Interviewer: The target is the ribonuclease P protein component from Pseudomonadota: MSAEDFGFPDLYRLRTPAEYKNVFSNPVKSTDRYFTVLAINSPLPHPRLGLAIAKKAIKKAVARNRIKRTVRESFRLQKQQIVNIDIVVLARGDAANADVQILRKSLERHWLKLVDRCDSCS

The starting binder is this nanobody: QVQLQESGGGLVQPGGSLRLSCAASGGIDRDALVSWVRQAPGEGREWVSSIMSEFGLYYYADSVKGRFTIARDNVKNTLYLLMDSLKSDDTAVYYCAKSYDDPNGMQSQHWGQGTQVTVSS

Structure prediction before any mutation:
């Protein structure tokens, strides 16, 4: 278990290029001004999270790390309620300076929308 | 209702190249996830490539990686698929597909009519 993951074990992570690629082939999508979130059905009995926080979109490393931690924390707290889906979270530029409470509410709305849409996943 | 239009197909010899284009009425937004999918005669649809321009993300099926390139023409707001080193196995109708939210918030995928690519000696 890595300190950088704050108890976010590899079991719940998308790790390989193939796992990321599969999410982009035919996902359900949820978008607001802060995030775009993609999901497909997971082949596993639990959800998994991948992050794509590009330097092009979020230039400061401190902001990228804050966003990554916020996303992982939100996912960790909600993963029992999330259907078995593979999720990729893409951060948009407006997330860089947004208040953490706003980002948390945005992510919670995304999780709910993805659960609703993924009833018809695959 | 989104109307997608694929073009650029044709007959080509093995080893040849083609450039397919995908356009939509009103253009294709940079935050859209757009995919190329192909269907050979008597077979199901096979995912080929996806692009999400806003994030600089591109993905390819293993069967085409290194030979095909997906890109956006920012002037025309169109997407294209450059196909190099074509093989007979690439013979198919090629479609572009885009996700669309209907007024009820349900996500659907819209397809064009397709463009035929035939690789034959």
């Amino acid at each position: 278990m890595s300190a950088e993951d704050f108890g976010f074990p590899d079991l719940y992570r998308l790790r390989t290029p193939a796992e990321y690629k599969n999410v982009f082939s035919n996902p359900v999508k949820s978008t607001d001004r802060y995030f775009t979130v993609l999901a497909i059905n997971s082949p596993l009995p639990h959800p998994r999270l991948g992050l794509a926080i590009a330097k092009k979109a979020i230039k400061k490393a401190v902001a990228r790390n804050r966003i990554k931690r916020t996303v992982r924390e939100s996912f960790r707290l909600q993963k029992q309620q999330i259907v078995n889906i593979d999720i990729v979270v893409l951060a948009r530029g407006d997330a860089a300076n947004a208040d953490v409470q706003i980002l948390r509410k945005s992510l919670e709305r995304h999780w709910l929308k993805l659960v609703d849409r993924c009833d018809s996943c695959s | 209702q989104v109307q997608l239009q694929e073009s650029g197909g044709g007959l080509v010899q093995p080893g040849g190249s083609l450039r397919l284009s995908c356009a939509a009425s009103g253009g294709i937004d940079r935050d859209a996830l757009v995919s190329w999918v192909r269907q050979a005669p008597g077979e199901g649809r096979e995912w080929v490539s996806s692009i999400m321009s806003e994030f600089g993300l591109y993905y390819y099926a293993d069967s085409v990686k290194g030979r095909f390139t997906i890109a956006r023409d920012n002037v025309k707001n169109t997407l294209y698929l450059l196909m190099d080193s074509l093989k007979s196995d690439d013979t198919a109708v090629y479609y572009c597909a885009k996700s669309y939210d209907d007024p009820n918030g349900m996500q659907s995928q819209h397809w064009g009519q397709g463009t035929q690519v035939t690789v034959s000696s």

Designer: All structures and binding outcomes here are computed predictions, not measurements.

Interviewer: Numbering sequentially along each chain, binder M52 in CDR2 rests against target L90. Judge the M52L variant: does binding drop?

Designer: No, predicted binding climbs. Leucine grazes target F24, T36 and L90. The backbone of binder D31 gains a hydrogen bond to target K29, binder Q107 loses one to that lysine's backbone, and binder R30 no longer sits near the like-charged target K56. The benefit may come from this resettling. M52L enters the parent sequence.

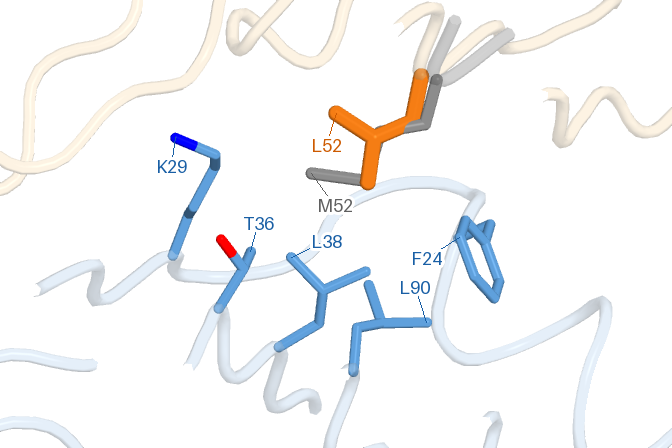
M52L, with the old side chain gray, the new one orange, and target F24, K29, T36, L38 and L90 blue. These views use one predicted model apiece and draw its polar contacts as dashes; the description keeps to bonds found in a majority of the models.

Interviewer: Binder E54 forms a salt bridge with target R92, while binder F55 lies against target T36, L90 and R92. What happens with E54L+F55Y?

Designer: Binding probably deteriorates sharply, and no reliable pose emerges. Losing the charge pair or crowding in a hydroxyl could each be responsible.

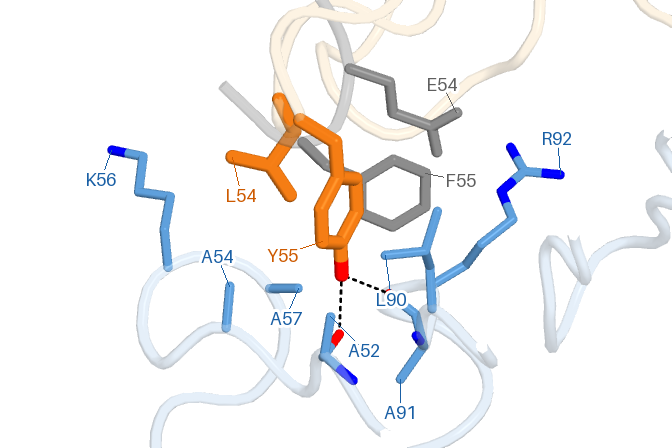
E54L+F55Y with target residues including L90, A91 and R92.

Interviewer: Binder Y59 leans on target K21 and F24, and binder D101, in CDR3, on target S30. Does Y59F+D101N enhance binding?

Designer: No, it greatly reduces predicted binding. The variant sheds a hydroxyl and a negative charge, but without a dependable complex I cannot say which matters.

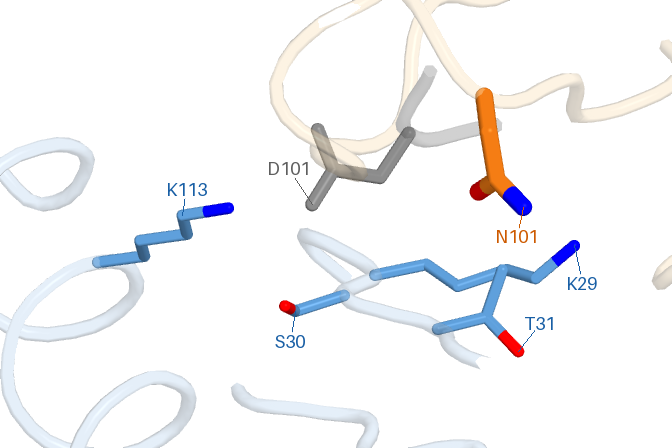
D101N with target K29, S30, T31 and K113.

Interviewer: In CDR3, Q109 hydrogen-bonds to target N26. Does Q109N help or hurt?

Designer: It hurts badly in the prediction, leaving the binder's placement uncertain. Asparagine keeps the amide but is a carbon shorter, so it may fail to reach.

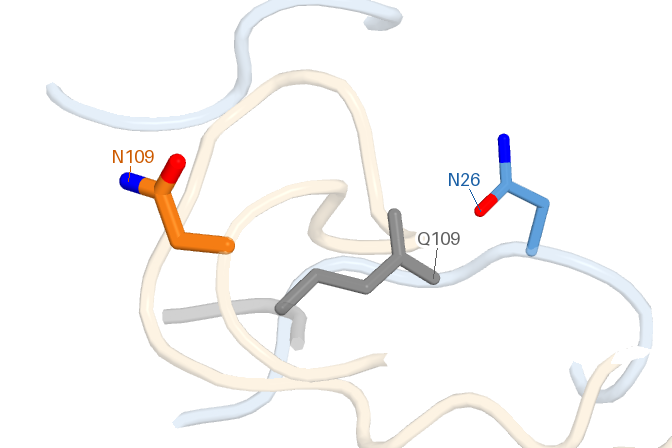
Q109N laid onto the parent's pose, beside target N26.

Interviewer: In CDR1, the D31 backbone bonds to target K29, and in CDR3, S99 just brushes target P27. Does binding survive D31T+S99L intact?

Designer: Yes, and it is predicted to improve. Threonine keeps the backbone bond, leucine settles against target P27 and K29, and binder Q107 regains its bond to that lysine's backbone. Extra nonpolar contact plausibly helps, though neither substitution is isolated. Both join the parent sequence.

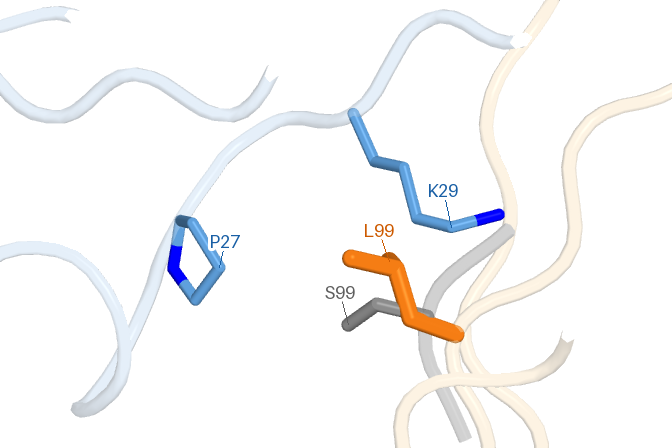
S99L with target P27 and K29.

Interviewer: Binder Y59 contacts target K21 and F24, and binder L99 now covers target P27 and K29. What is your best estimate: does Y59F+L99K strengthen, weaken or preserve binding?

Designer: Weakens, by this estimate. Phenylalanine keeps the ring's contacts, and lysine hydrogen-bonds to target N26 and the P27 backbone. Binder L57 loses target L90, however, so poorer packing may outweigh the new bonds.

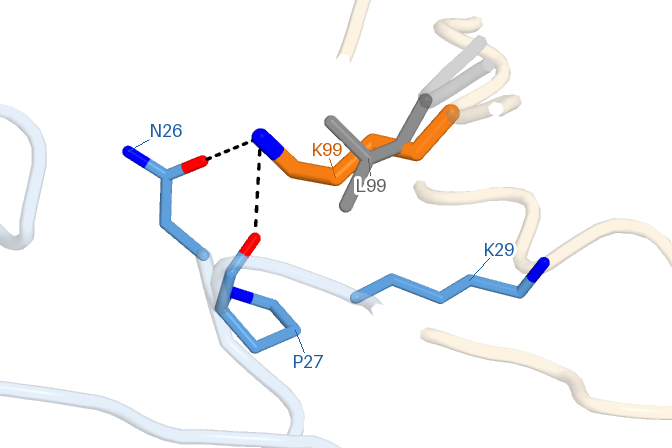
L99K with target N26, P27 and K29.

Interviewer: In this parent, binder D101 bonds to the backbone of target T31 and pairs with target R117, while binder Y59 still meets target K21 and F24. Judge Y59F+D101N here: does binding drop?

Designer: Yes, predicted binding drops steeply. The ring's contacts persist, but asparagine bonds to the backbone of target K29 instead of aspartate's partners. The missing salt bridge is a plausible cause, although Y59F may contribute.

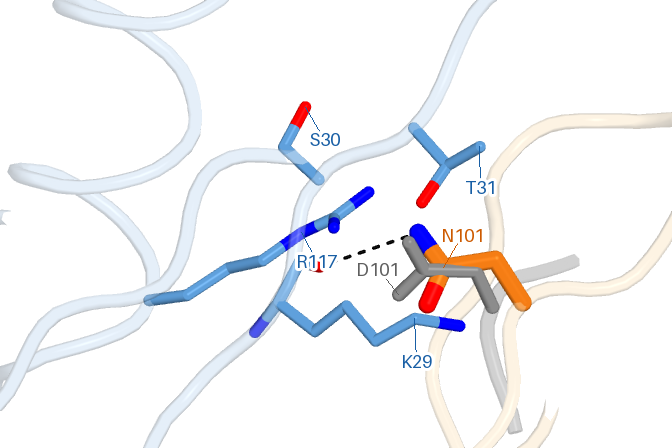
D101N with target K29, S30, T31 and R117.

Interviewer: Binder L52 skims target F24, T36, L38 and L90, and binder D101 holds target T31 and R117. What happens when the binder carries L52W+D101T?

Designer: Binding probably deteriorates severely, with no trustworthy pose. Tryptophan may be too bulky for the space, and threonine cannot form a salt bridge.

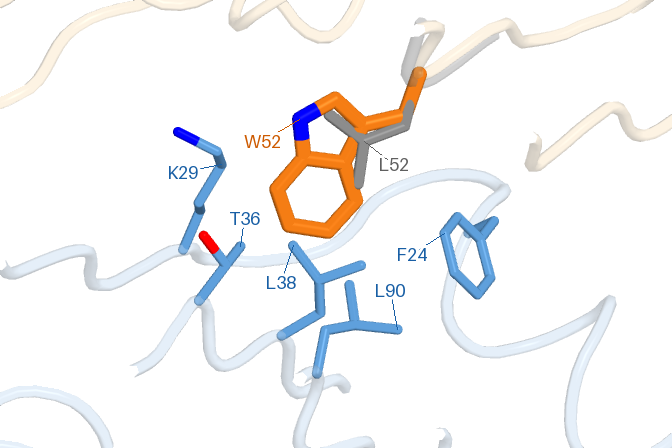
L52W laid onto the parent's pose, among target F24, T36, L38 and L90.

Interviewer: In CDR3, Q107 lies along target V28 and R117 and bonds to the backbone of target K29. Does Q107E enhance binding?

Designer: No, it reduces modelled binding. Glutamate only grazes target K29 and R117, despite their positive charges. The position likely needs glutamine's amide, which can donate a hydrogen bond where a carboxylate cannot.

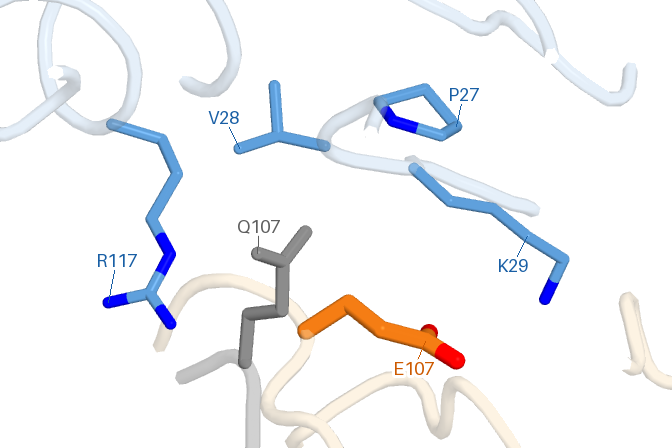
Q107E with target P27, V28, K29 and R117.

Interviewer: Binder D101 engages target R117 and the backbone of target T31. Does D101L alone help or hurt?

Designer: It hurts predicted binding greatly. Leucine loses both interactions and only skims target K29 and R117. Binder Q107 gains a bond to the backbone of target P27, while binder L57 leaves target L90. This basic patch appears to need the carboxylate.

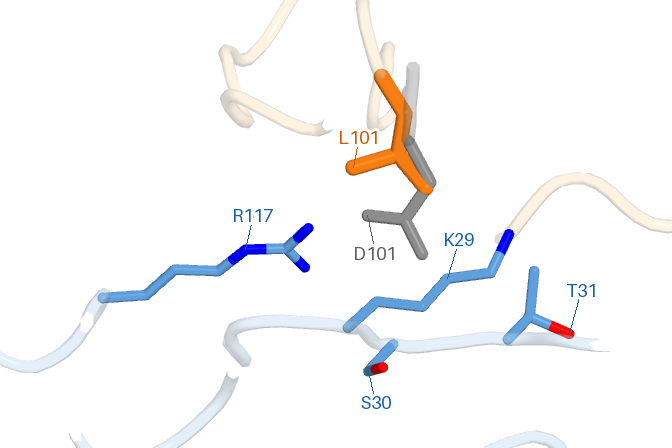
D101L with target K29, S30, T31 and R117.

Interviewer: Binder T31 bonds through its backbone to target K29, and binder Q107 contacts target V28, R117 and the K29 backbone. Does binding survive T31D+Q107P intact?

Designer: No, it is expected to weaken greatly. Proline still rests against target V28 and R117, but neither position now bonds to target K29, which aspartate merely brushes. Proline's rigid ring and lack of a hydrogen-bond donor may be part of the reason.

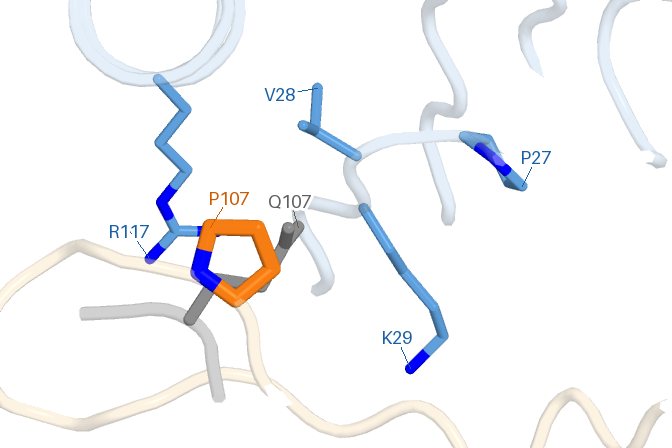
Q107P with target P27, V28, K29 and R117.

Interviewer: In CDR2, S50 bonds to the backbone of target F24, and binder L52 lightly meets target F24, T36, L38 and L90. Would you estimate that S50D+L52I strengthens, weakens or preserves binding?

Designer: Weakens it greatly, by this estimate, and no convincing complex forms. Burying a charge beside the target backbone could be costly, as could isoleucine's different branching.

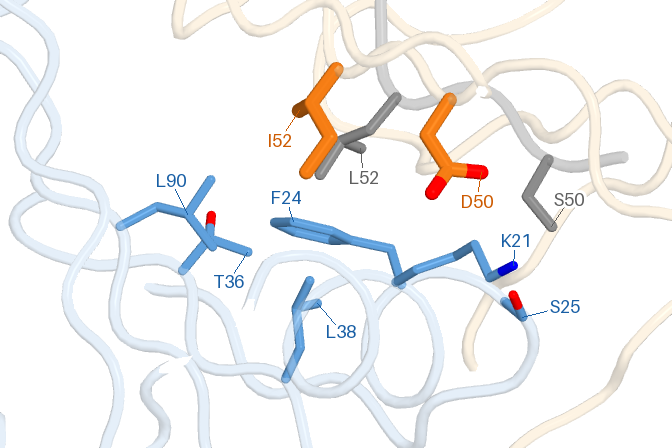
S50D+L52I with target K21, F24, S25, T36, L38 and L90.

Interviewer: Binder F55 nestles against target T36, L90, A91 and R92, and the backbone of binder G105 bonds to target R117. Judge F55V+G105D: does binding drop?

Designer: Yes, computed binding plunges, and the pose is unresolved. Valine probably cannot cover the ring's footprint, and replacing glycine may strain CDR3.

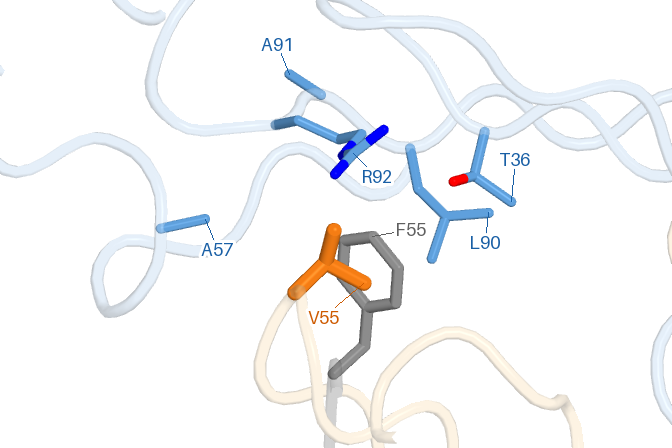
F55V with target T36, L90, A91 and R92.

Interviewer: Binder T31 has its backbone bond to target K29, and binder L99 sits against target P27 and K29. What happens with T31S+L99K?

Designer: Binding probably stays level, so the parent sequence stands. Serine only grazes target K29 and R92, binder L57 loses target L90, and binder D101 loses target T31. Lysine's bonds to target N26 and the P27 backbone may compensate. This hints that Y59F contributes to the setback with Y59F+L99K.

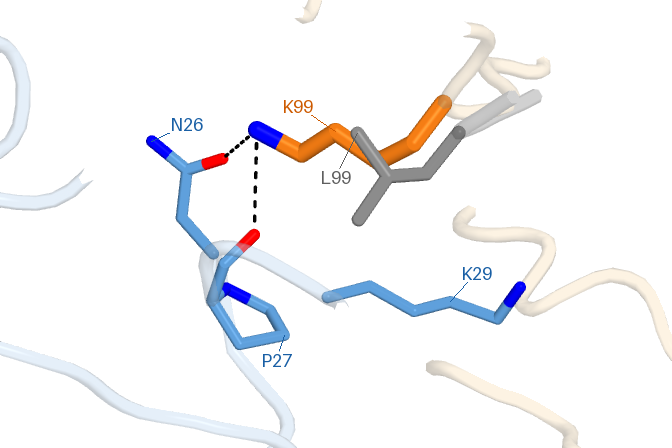
L99K beside target N26, P27 and K29.

Interviewer: Binder T31 bonds to target K29, while L57 in CDR2 spans target F24 and L90. Does T31V+L57T enhance binding?

Designer: No, it sharply reduces predicted binding, with no credible pose to inspect. Threonine may be too short and polar for that hydrophobic patch, though valine could share the blame.

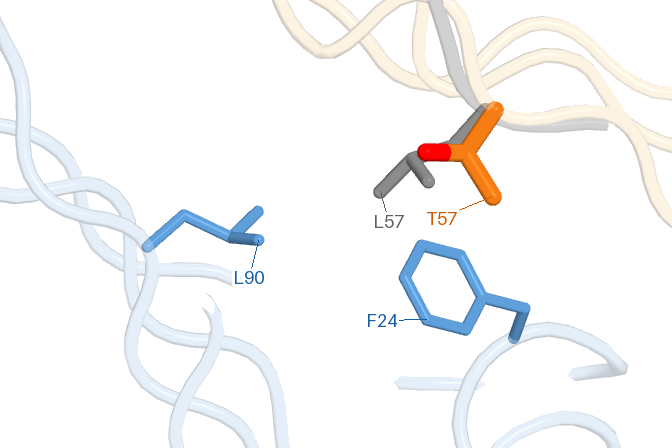
L57T laid onto the parent's pose, with target F24 and L90.

Interviewer: Binder S50 hydrogen-bonds to the backbone of target F24. Does S50R help or hurt?

Designer: It hurts, according to the prediction. Arginine bonds to the backbones of target F24 and S25 and presses on target F24 and P27, and nearby binder residues gain contacts too. But framework W47 loses target K21 and S25, and binder L99 loses target P27. The long side chain seems to displace more useful packing than it adds.

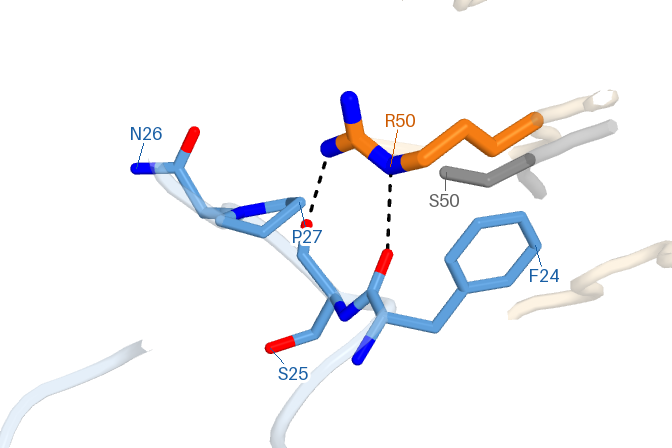
S50R with target F24, S25, N26 and P27.

Interviewer: Binder Y59 touches target K21 and F24, and binder Q107 touches target V28, K29 and R117. Does binding survive Y59F+Q107E intact?

Designer: No, modelled binding weakens drastically. Phenylalanine keeps its neighbours and adds target Y20, but glutamate finds no lasting partner. Binder G105 loses target R117, and binder L57 loses target L90. The fall exceeds that of Q107E alone, suggesting that tyrosine's hydroxyl matters, though its contacts do not show why.

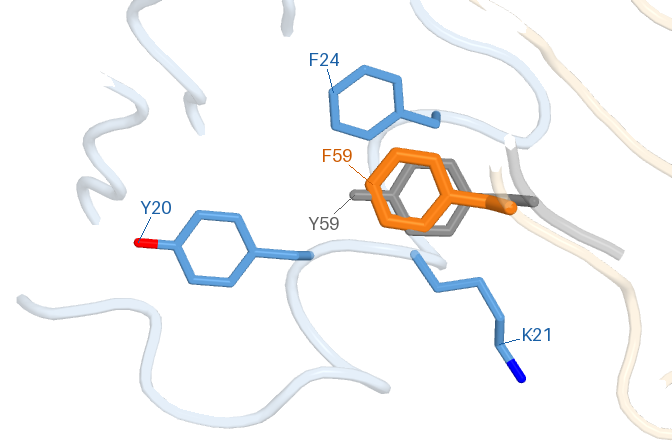
Y59F with target Y20, K21 and F24.

Interviewer: In CDR3, Y100 has no consistent contact with the target, and binder M106 just reaches target R117. What is your best estimate: does Y100E+M106D strengthen, weaken or preserve binding?

Designer: Strengthens, by this estimate. Glutamate only brushes target K29, and aspartate target R117, so direct contacts explain little. Added negative charge near these basic residues may attract them at a distance. Both substitutions enter the parent sequence.

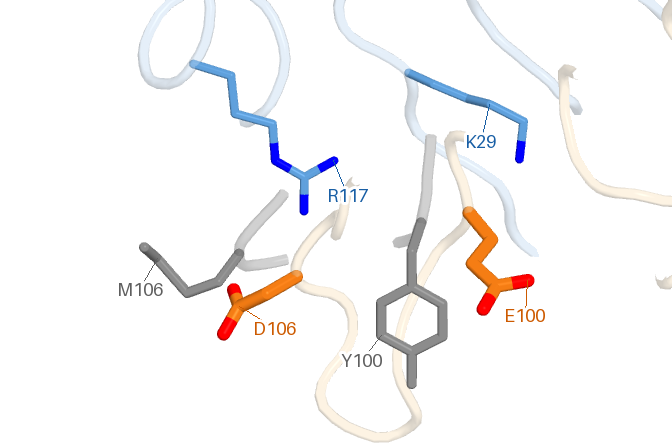
Y100E+M106D with target K29 and R117.

Interviewer: Which variant ranks best overall?

Designer: The one carrying D31T+M52L+S99L+Y100E+M106D, which has a confidently modelled interface and is predicted to bind far better than the start: QVQLQESGGGLVQPGGSLRLSCAASGGIDRTALVSWVRQAPGEGREWVSSILSEFGLYYYADSVKGRFTIARDNVKNTLYLLMDSLKSDDTAVYYCAKLEDDPNGDQSQHWGQGTQVTVSS

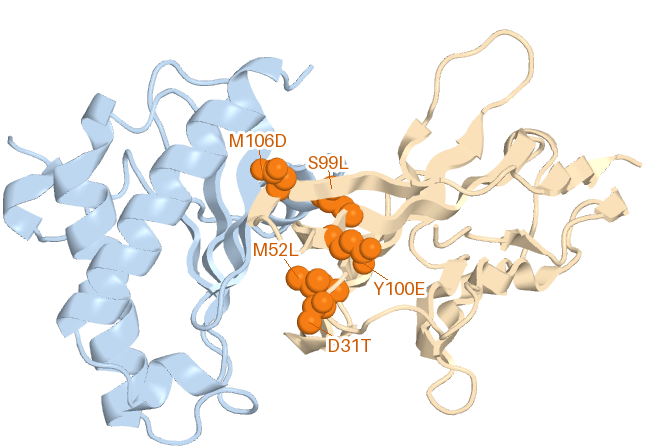
The final complex, with the target pale blue, the binder pale orange and side chains that differ from the start as orange spheres.

Interviewer: What does this target want from a binder?

Designer: The predictions favor an acidic CDR3 facing target K29 and R117. Binder D101 forms salt bridges with both in the final complex, with binder E100 and D106 nearby. Charge does not suit every position, though: binder 107 does best as glutamine, bonding to the target backbone, and binder 109 prefers glutamine to the shorter asparagine. Binder T31 and G105 add hydrogen bonds through their own backbones.

They also favor hydrophobic cover from CDR2 over target F24 and L90, with aromatic F55 and Y59 and leucines at 52 and 57 on the binder. Binder L33 and L99 cover target P27, although lysine at 99 is tolerated alongside T31S. A small hydrogen-bonding serine at binder 50 appears to let framework W47 keep its contacts, while binder E54 and D62 pair with target R92 and K21, respectively.

The predictions argue against removing the charge at binder 101, putting an acid at 107, shortening 109 or placing arginine at 50. Less certainly, because these come only in pairs, they disfavor shrinking binder 55 or 57, tryptophan at 52, proline at 107 and dropping the hydroxyl at 59.